Interviewer: The target is a GFA family protein from Sphingobium: MAHGAGCLCGQVRISIDAEPMAARMCWCRLCQYLGGGSGTVNVCFPSDKVTTTGEVHWHASVADSGNAMRRGFCPECGTPLFSLAESRPHLTFIRAGALDDPDLLGPQAVIWTDAAPGWAHLDPELPHYPAQIPPVA

The starting minibinder is: GEYTREELLQNIKEVSAIAEALEGMSEEELIAFGYENELYLVEKFEKVVAVREGDTPEYKELYEENKKAVEENMKMLKRLFALSAFPDQ

Predicted starting complex, target first:
């Protein structure tokens, strides 16, 4: 039921009292800066079930879509921890690498595949999207 | 638990009805539905999870009586969230 997450050095701990809602892998260039030779896998949880202790530093930016984003990390060890869209505060995304159980939920799709380097392994059994999955117009 | 048996049973039926209504929808239609109804669907998801976790004898009994529907509901909701819930990068 409850799941744990945290940073490499242990000063950030995250408690999650919810089942994961979904997971995706992203290969956009920003995710590549975070992934260290990979994209990121991001696991979605309801925000009101996520409790954090320790100091998280937040980098604010605007996504290519124009959405305001915040990306949280441990300032002591650099571990990427969170991604949040300001327009959707009820959803919290945790980087799969920060989960105590990295097998909790694997990615169900791969996005921004056009940005992936030629050596990237993109799981052929998952749906691929060349860029962001757009909302229906 | 936080919810009554009646609330949880109604939620199971409502999510199953949503799954039926979504049959045959294109991927674009599913994305739009998930995006447009996100808060409502998160609320539904939390109640399906409550039944599945079975924190009380009553919740455990409700799960066992509705196991197939609860598992199908979880699968549908997770698929829908994977399409619609993520940030722009």
């Amino acid at each position: 039921m409850a799941h744990g997450a945290g940073c490499l050095c242990g000063q950030v701990r995250i408690s999650i009292d919810a089942e994961p809602m979904a997971a995706r892998m992203c290969w956009c260039r920003l995710c590549q800066y975070l992934g260290g030779g990979s994209g990121t896998v991001n696991v979605c949880f309801p925000s009101d079930k996520v409790t954090t202790t320790g100091e998280v530093h937040w980098h604010a930016s605007v996504a290519d879509s124009g959405n305001a984003m915040r990306r949280g990390f441990c300032p002591e060890c650099g571990t990427p921890l969170f991604s949040l869209a300001e327009s959707r505060p009820h959803l919290t995304f945790i980087r799969a690498g920060a989960l105590d159980d990295p097998d909790l939920l694997g990615p169900q799709a791969v996005i921004w595949t056009d940005a992936a380097p030629g050596w990237a392994h993109l799981d052929p059994e998952l749906p691929h999207y060349p860029a962001q999955i757009p909302p229906v117009a | 638990g936080e919810y009554t048996r009646e609330e949880l049973l109604q939620n199971i039926k409502e999510v199953s009805a949503i799954a039926e209504a979504l049959e045959g929808m294109s991927e674009e239609e599913l994305i739009a539905f998930g995006y447009e109804n996100e808060l409502y669907l998160v609320e539904k998801f939390e109640k399906v999870v409550a039944v599945r976790e079975g924190d009380t004898p009553e919740y455990k009994e409700l799960y066992e009586e509705n196991k197939k529907a609860v598992e199908e509901n979880m699968k549908m909701l997770k698929r829908l969230f994977a399409l619609s819930a993520f940030p722009d990068q």

Designer: Every structure and outcome here is computed, and none reflects a measured affinity.

Interviewer: Do L39D, V42M, F81Y and P87M together compromise predicted binding?

Designer: Yes, severely. In the starting binder, Leu39, Val42 and Phe81 rest against the target's His90, Pro46 and Met21, while Pro87 meets its Met69, Ala85 and Phe93. The variant has no reliable pose. Added polarity or bulk may disturb these largely nonpolar contacts, but no single replacement can be blamed.

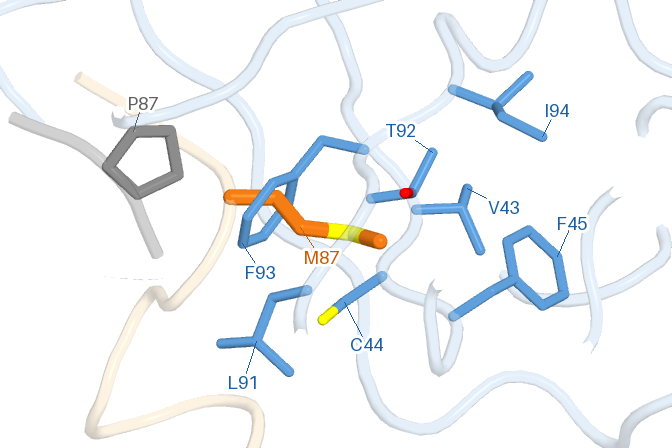
P87M overlaid on the earlier pose, with the old side chain gray, the new one orange, and target residues including Cys44, Leu91 and Phe93 blue. Throughout, dashed lines are the polar contacts of just the one model drawn; the description keeps to bonds found in a majority of the models.

Interviewer: Could E29D, R52F, D88M and Q89G cost the binder some grip?

Designer: Yes, the predicted grip loosens. Binder position 29 makes no lasting contact either way, but Phe52 gives up arginine's salt bridge to target Glu19. Met88 trades hydrogen bonds with target Ser65 and Asn67 for packing around Met69 and Phe93, and Gly89 loses the backbone bond to target Arg71. The lost polar pairings may outweigh the new packing.

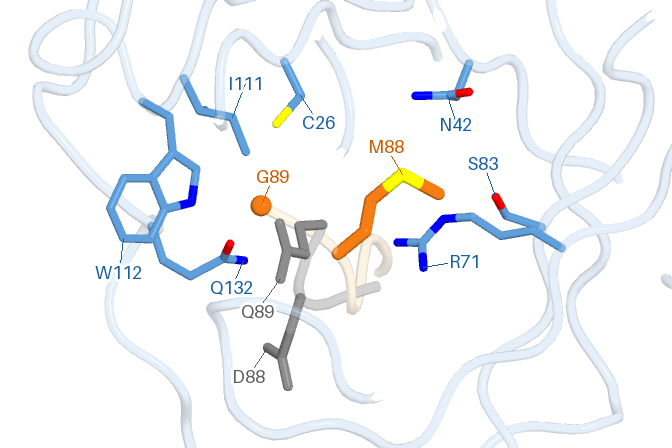
D88M and Q89G, with target Cys26, Asn42, Arg71 and Gln132.

Interviewer: Quick sanity check on E46K, E53N, F81K and S84F: gain, loss, or wash?

Designer: A large predicted loss. The binder's Glu46 and Glu53 sit near the target's acidic Asp48 and Glu19, so removing their negative charges looks reasonable. However, Lys81 puts a charge where phenylalanine covers target Met21, and Phe84 adds bulk where the backbone bonds to target Arg88. With no dependable pose, the effects cannot be separated.

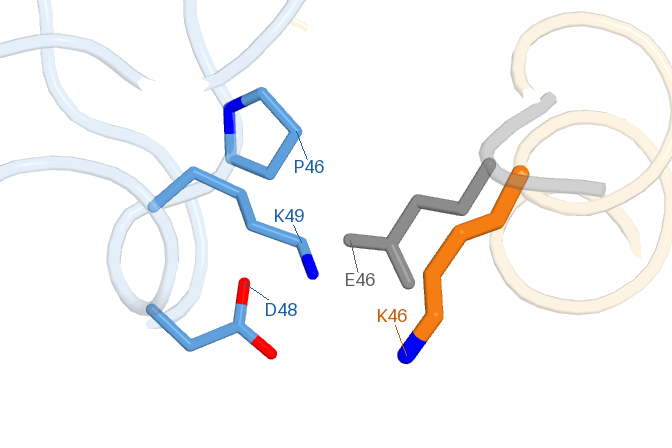
E46K overlaid on the earlier pose, beside target Pro46, Asp48 and Lys49.

Interviewer: Do E28M and F45L compromise binding relative to the incumbent?

Designer: Yes, badly, in the prediction. Binder Glu28 has no steady partner, whereas Phe45 lies across the target's Glu19, Pro20 and Met21. The variant cannot be placed with confidence. I suspect leucine covers that stretch less well than a flat ring, though it isn't changed alone.

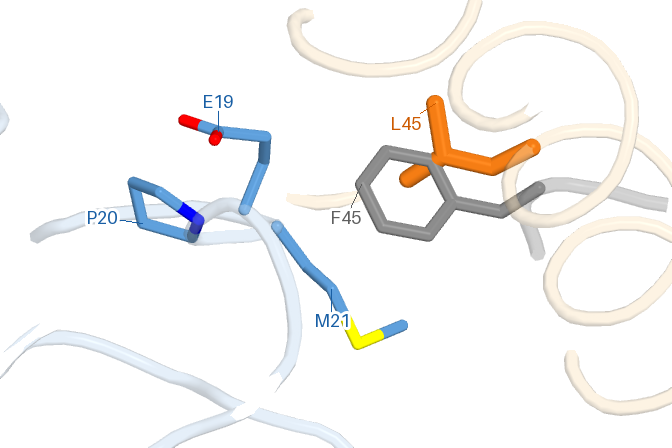
F45L beside target Glu19, Pro20 and Met21.

Interviewer: Could E38W and L83F weaken the binder's hold?

Designer: Yes, the modelled hold weakens sharply, leaving no trustworthy pose. Binder Glu38 forms a salt bridge with target Arg88 and a hydrogen bond with His90, and tryptophan cannot reproduce that acidic pairing. Binder Leu83 only grazes the target, but a larger ring there could also interfere.

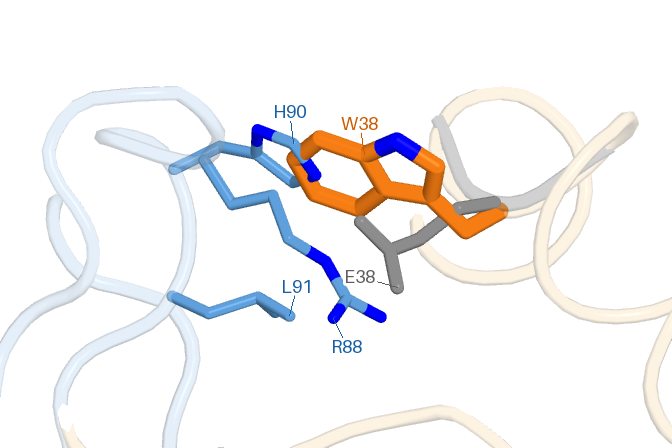
E38W overlaid on the earlier pose, near target Arg88, His90 and Leu91.

Interviewer: V42Y with K78Y: gain, loss, or wash?

Designer: A predicted loss. Binder Tyr42 keeps valine's contact with target Pro46 and also reaches Met21. Tyr78 still touches Met21, but lacks lysine's salt bridge to target Glu19 and backbone bond to Gln108. Extra aromatic surface apparently fails to repay those polar contacts.

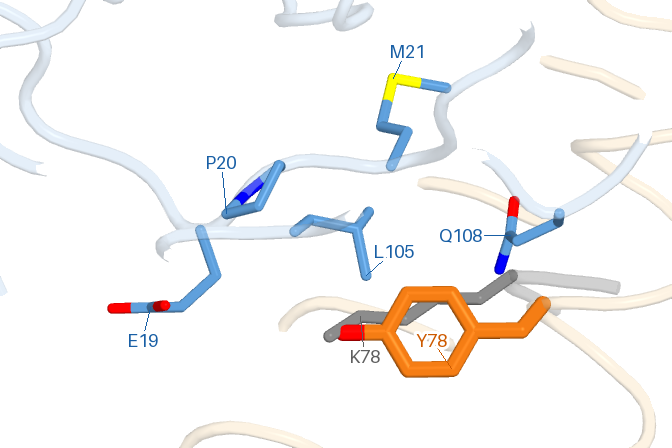
K78Y with target Glu19, Met21 and Gln108.

Interviewer: Do F86K and P87M compromise binding?

Designer: Yes, by a wide predicted margin. In the binder's tail, Phe86 nestles among the target's Ala22, Ala23, Arg24, Asn42 and Phe93. Lys86 leaves that patch for target Arg88, while Met87 shifts toward Cys44 and Leu91. Binder Glu38 also loses its packing against target His90 and Leu91, suggesting that the tail's rearrangement unsettles the second helix.

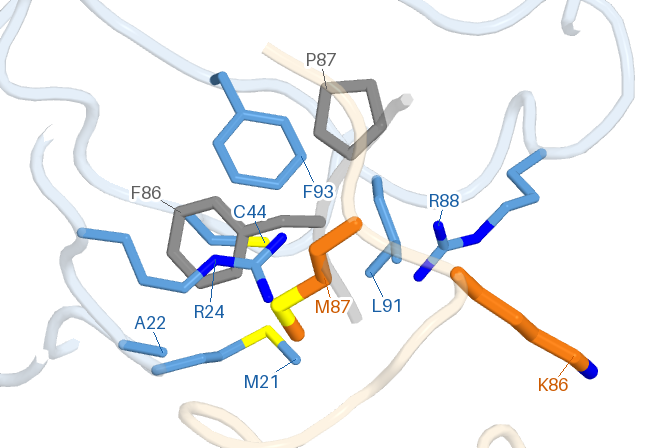
F86K and P87M among target Arg24, Cys44, Arg88 and Phe93.

Interviewer: Could E28D and D55E cost any grip?

Designer: No, the predicted grip stays about as before, and the incumbent remains. Both replacements keep their charge. Binder position 28 stays free of steady contact, and position 55 loses only a faint touch on target Met1.

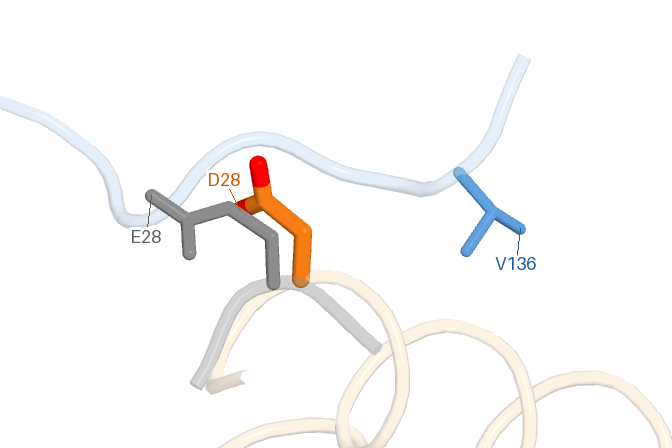
E28D with target Val136.

Interviewer: Quick check on A85I and P87Q: gain, loss, or wash?

Designer: A predicted gain, and both carry forward. Binder Ala85 offers just a backbone bond to target Arg88. Ile85 bonds instead to Arg24 and packs against the target's Met21, Ala22, Cys44 and Phe93, while Gln87 keeps proline's partners. Filling that hydrophobic patch plausibly outweighs lost contacts with target Tyr129 and Ile133, though the replacements share the credit.

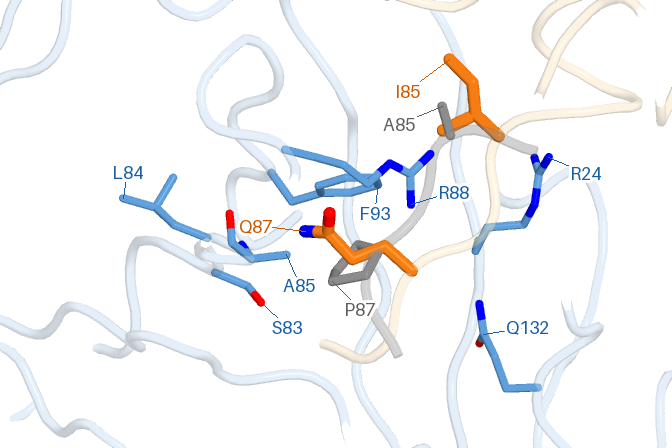
A85I and P87Q near target Arg24, Ala85, Arg88 and Phe93.

Interviewer: Do E46K and K78Q compromise binding relative to this incumbent?

Designer: No, they are a predicted improvement, and both are kept. At binder position 46, repulsion from target Asp48 becomes a salt bridge. Lys78, by now only skimming the target, becomes a glutamine that hydrogen-bonds to the backbone of target Pro20 and regains the backbone bond to Gln108. Either could help, and E46K's earlier loss may have come from its companions.

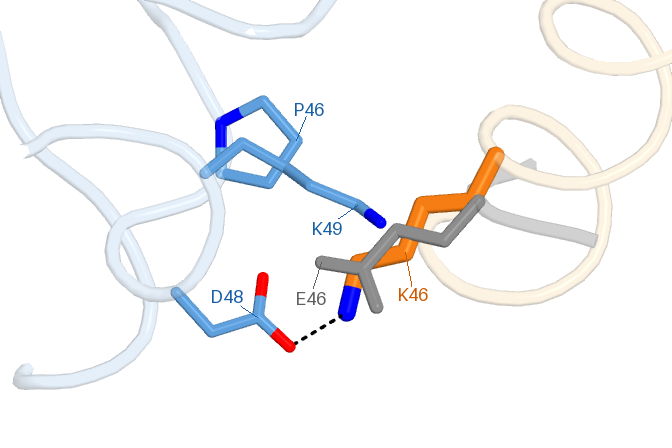
E46K beside target Pro46, Asp48 and Lys49.

Interviewer: Could E38D, F45H, I85L and D88K cost some grip?

Designer: Yes, the predicted grip loosens greatly. Binder Asp38 preserves the bonds to target Arg88 and His90, but His45 keeps only Met21 of phenylalanine's partners. Leu85 loses target Arg24 and Phe93, and Lys88 forfeits the hydrogen bonds to target Ser65 and Asn67. The damage is probably spread across several sites.

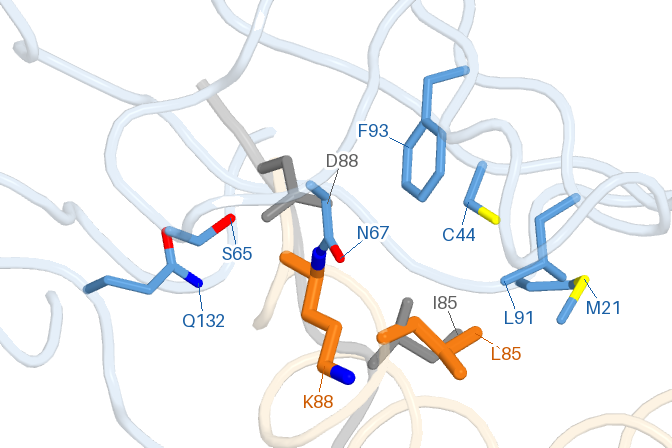
D88K and I85L, with target Ser65, Asn67, Leu91 and Phe93.

Interviewer: L39P with Q78R: gain, loss, or wash?

Designer: A loss, as modelled. Binder Pro39 only brushes target His90, where leucine packs properly, and proline can strain a helix. Arg78 retains the bond to target Pro20 but drops the one to Gln108. Binder Phe86 also loses its backbone bond to target Arg88, so the cause may be indirect.

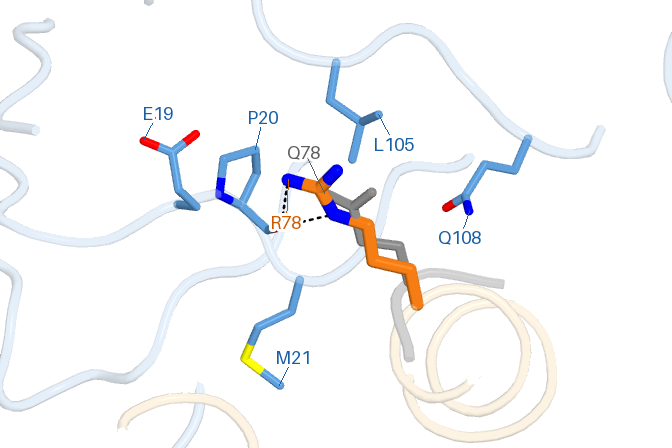
Q78R near target Glu19, Pro20 and Gln108.

Interviewer: Do E38Q and L83F compromise binding?

Designer: Yes, predicted binding falls steeply. Binder Gln38 keeps the hydrogen bond to target His90 but, being neutral, loses the salt bridge to Arg88. Phe83 gains packing on target Pro127 and Tyr129. The missing charge is an appealing explanation, but L83F also accompanies E38W, so it remains a suspect.

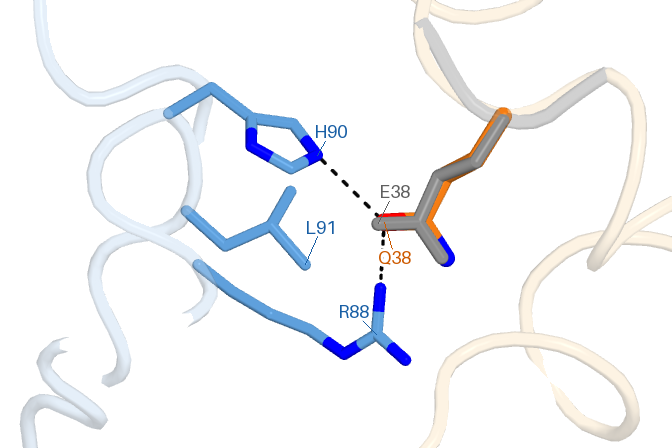
E38Q with target Arg88, His90 and Leu91.

Interviewer: Could L39P, E53F, M74Y and Q78R together loosen the grip?

Designer: No, the predicted grip tightens, and all four carry forward. Binder Phe53 sheds glutamate's hydrogen bond to target Met1, but also its repulsion from Glu19, and packs against both. Tyr74 touches Glu19 less than methionine does. Pro39 now sits against target His90, and Arg78 holds the bond to Pro20. Since L39P and Q78R lose on their own, the rescue comes from adding E53F and M74Y, with Phe53 the likelier contributor.

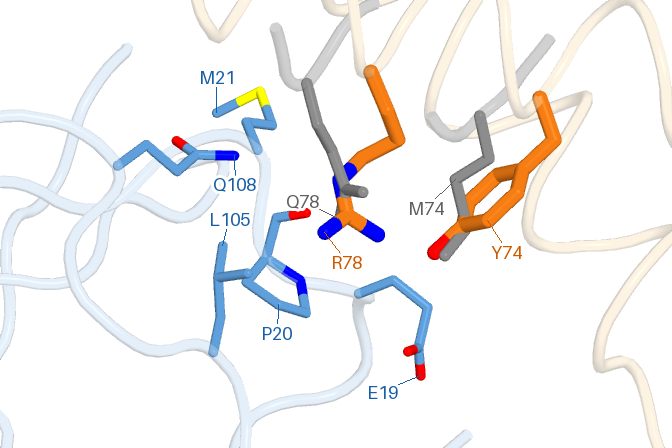
Q78R and M74Y near target Glu19, Pro20 and Met21.

Interviewer: Quick check on K46L and D88M: gain, loss, or wash?

Designer: A large predicted loss. Binder Leu46 still contacts target Pro46 and Lys49 but cannot form the salt bridge to Asp48. Met88 exchanges aspartate's hydrogen bonds with target Ser65, Asn67 and Trp112 for a backbone bond to Asn67. Both sites seem to need polar partners, which similar bulk cannot supply.

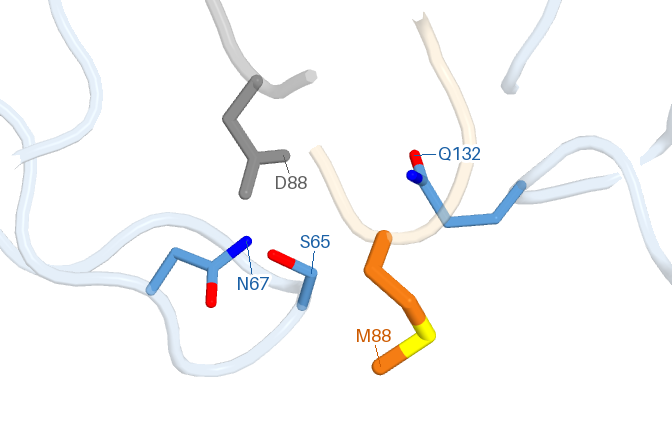
D88M near target Ser65, Asn67 and Gln132, with the old binder overlaid on the new pose.

Interviewer: Do A32I and F86E compromise binding?

Designer: Yes, the prediction worsens. Binder position 32 loses only glancing contacts. Glu86 keeps the backbone bond to target Arg88 but abandons the ring's packing against Arg24, Ile111 and Tyr129. As with Lys86, binder Glu38 stops packing on target His90 and Leu91, so either charge seems a poor substitute for the ring.

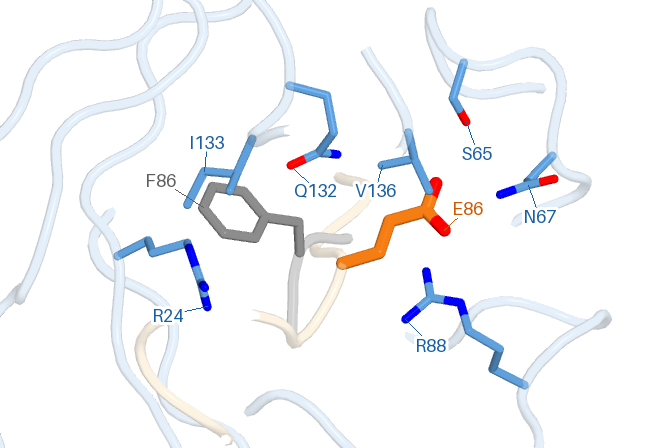
F86E with target Arg24, Arg88 and Gln132.

Interviewer: Which design comes out best overall?

Designer: The incumbent carrying L39P, E46K, E53F, M74Y, K78R, A85I and P87Q. It is predicted to bind far better than the start, with a confidently modelled interface: GEYTREELLQNIKEVSAIAEALEGMSEEELIAFGYENEPYLVEKFKKVVAVRFGDTPEYKELYEENKKAVEENYKMLRRLFALSIFQDQ

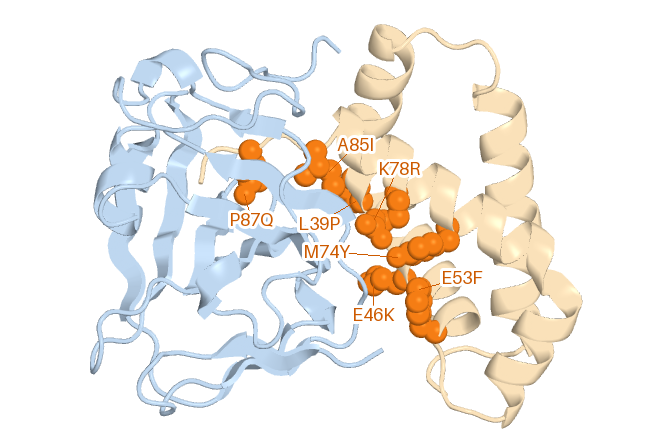
The final complex, with the target pale blue, the binder pale orange, and side chains that differ from the start as orange spheres.

Interviewer: So what does this target want from a binder?

Designer: The predictions favor an interface carried by the second helix and the tail, though grouped replacements leave individual contributions uncertain. On the helix, they favor an acid at binder position 38 for target Arg88 and His90, and a lysine at 46 for Asp48. Phenylalanines at binder 45, 53 and 81 cover the target's Met1, Glu19 and Met21 region, while a long polar side chain at 78 reaches the backbone of Pro20.

In the tail, they favor isoleucine at 85 against target Ala22 and Cys44, an aromatic ring at 86 against Arg24, and aspartate at 88 for Ser65 and Asn67. Glutamines at binder 87 and 89 lie against target Phe93.

They disfavor charge at binder 86, methionine at 87 or 88, smaller side chains at 45, and losing the acid at 38 alongside added bulk at 83. More generally, trading salt bridges or hydrogen bonds for hydrophobic bulk tends to lower predicted binding, and the round that succeeds with such a trade also removes a clash of like charges.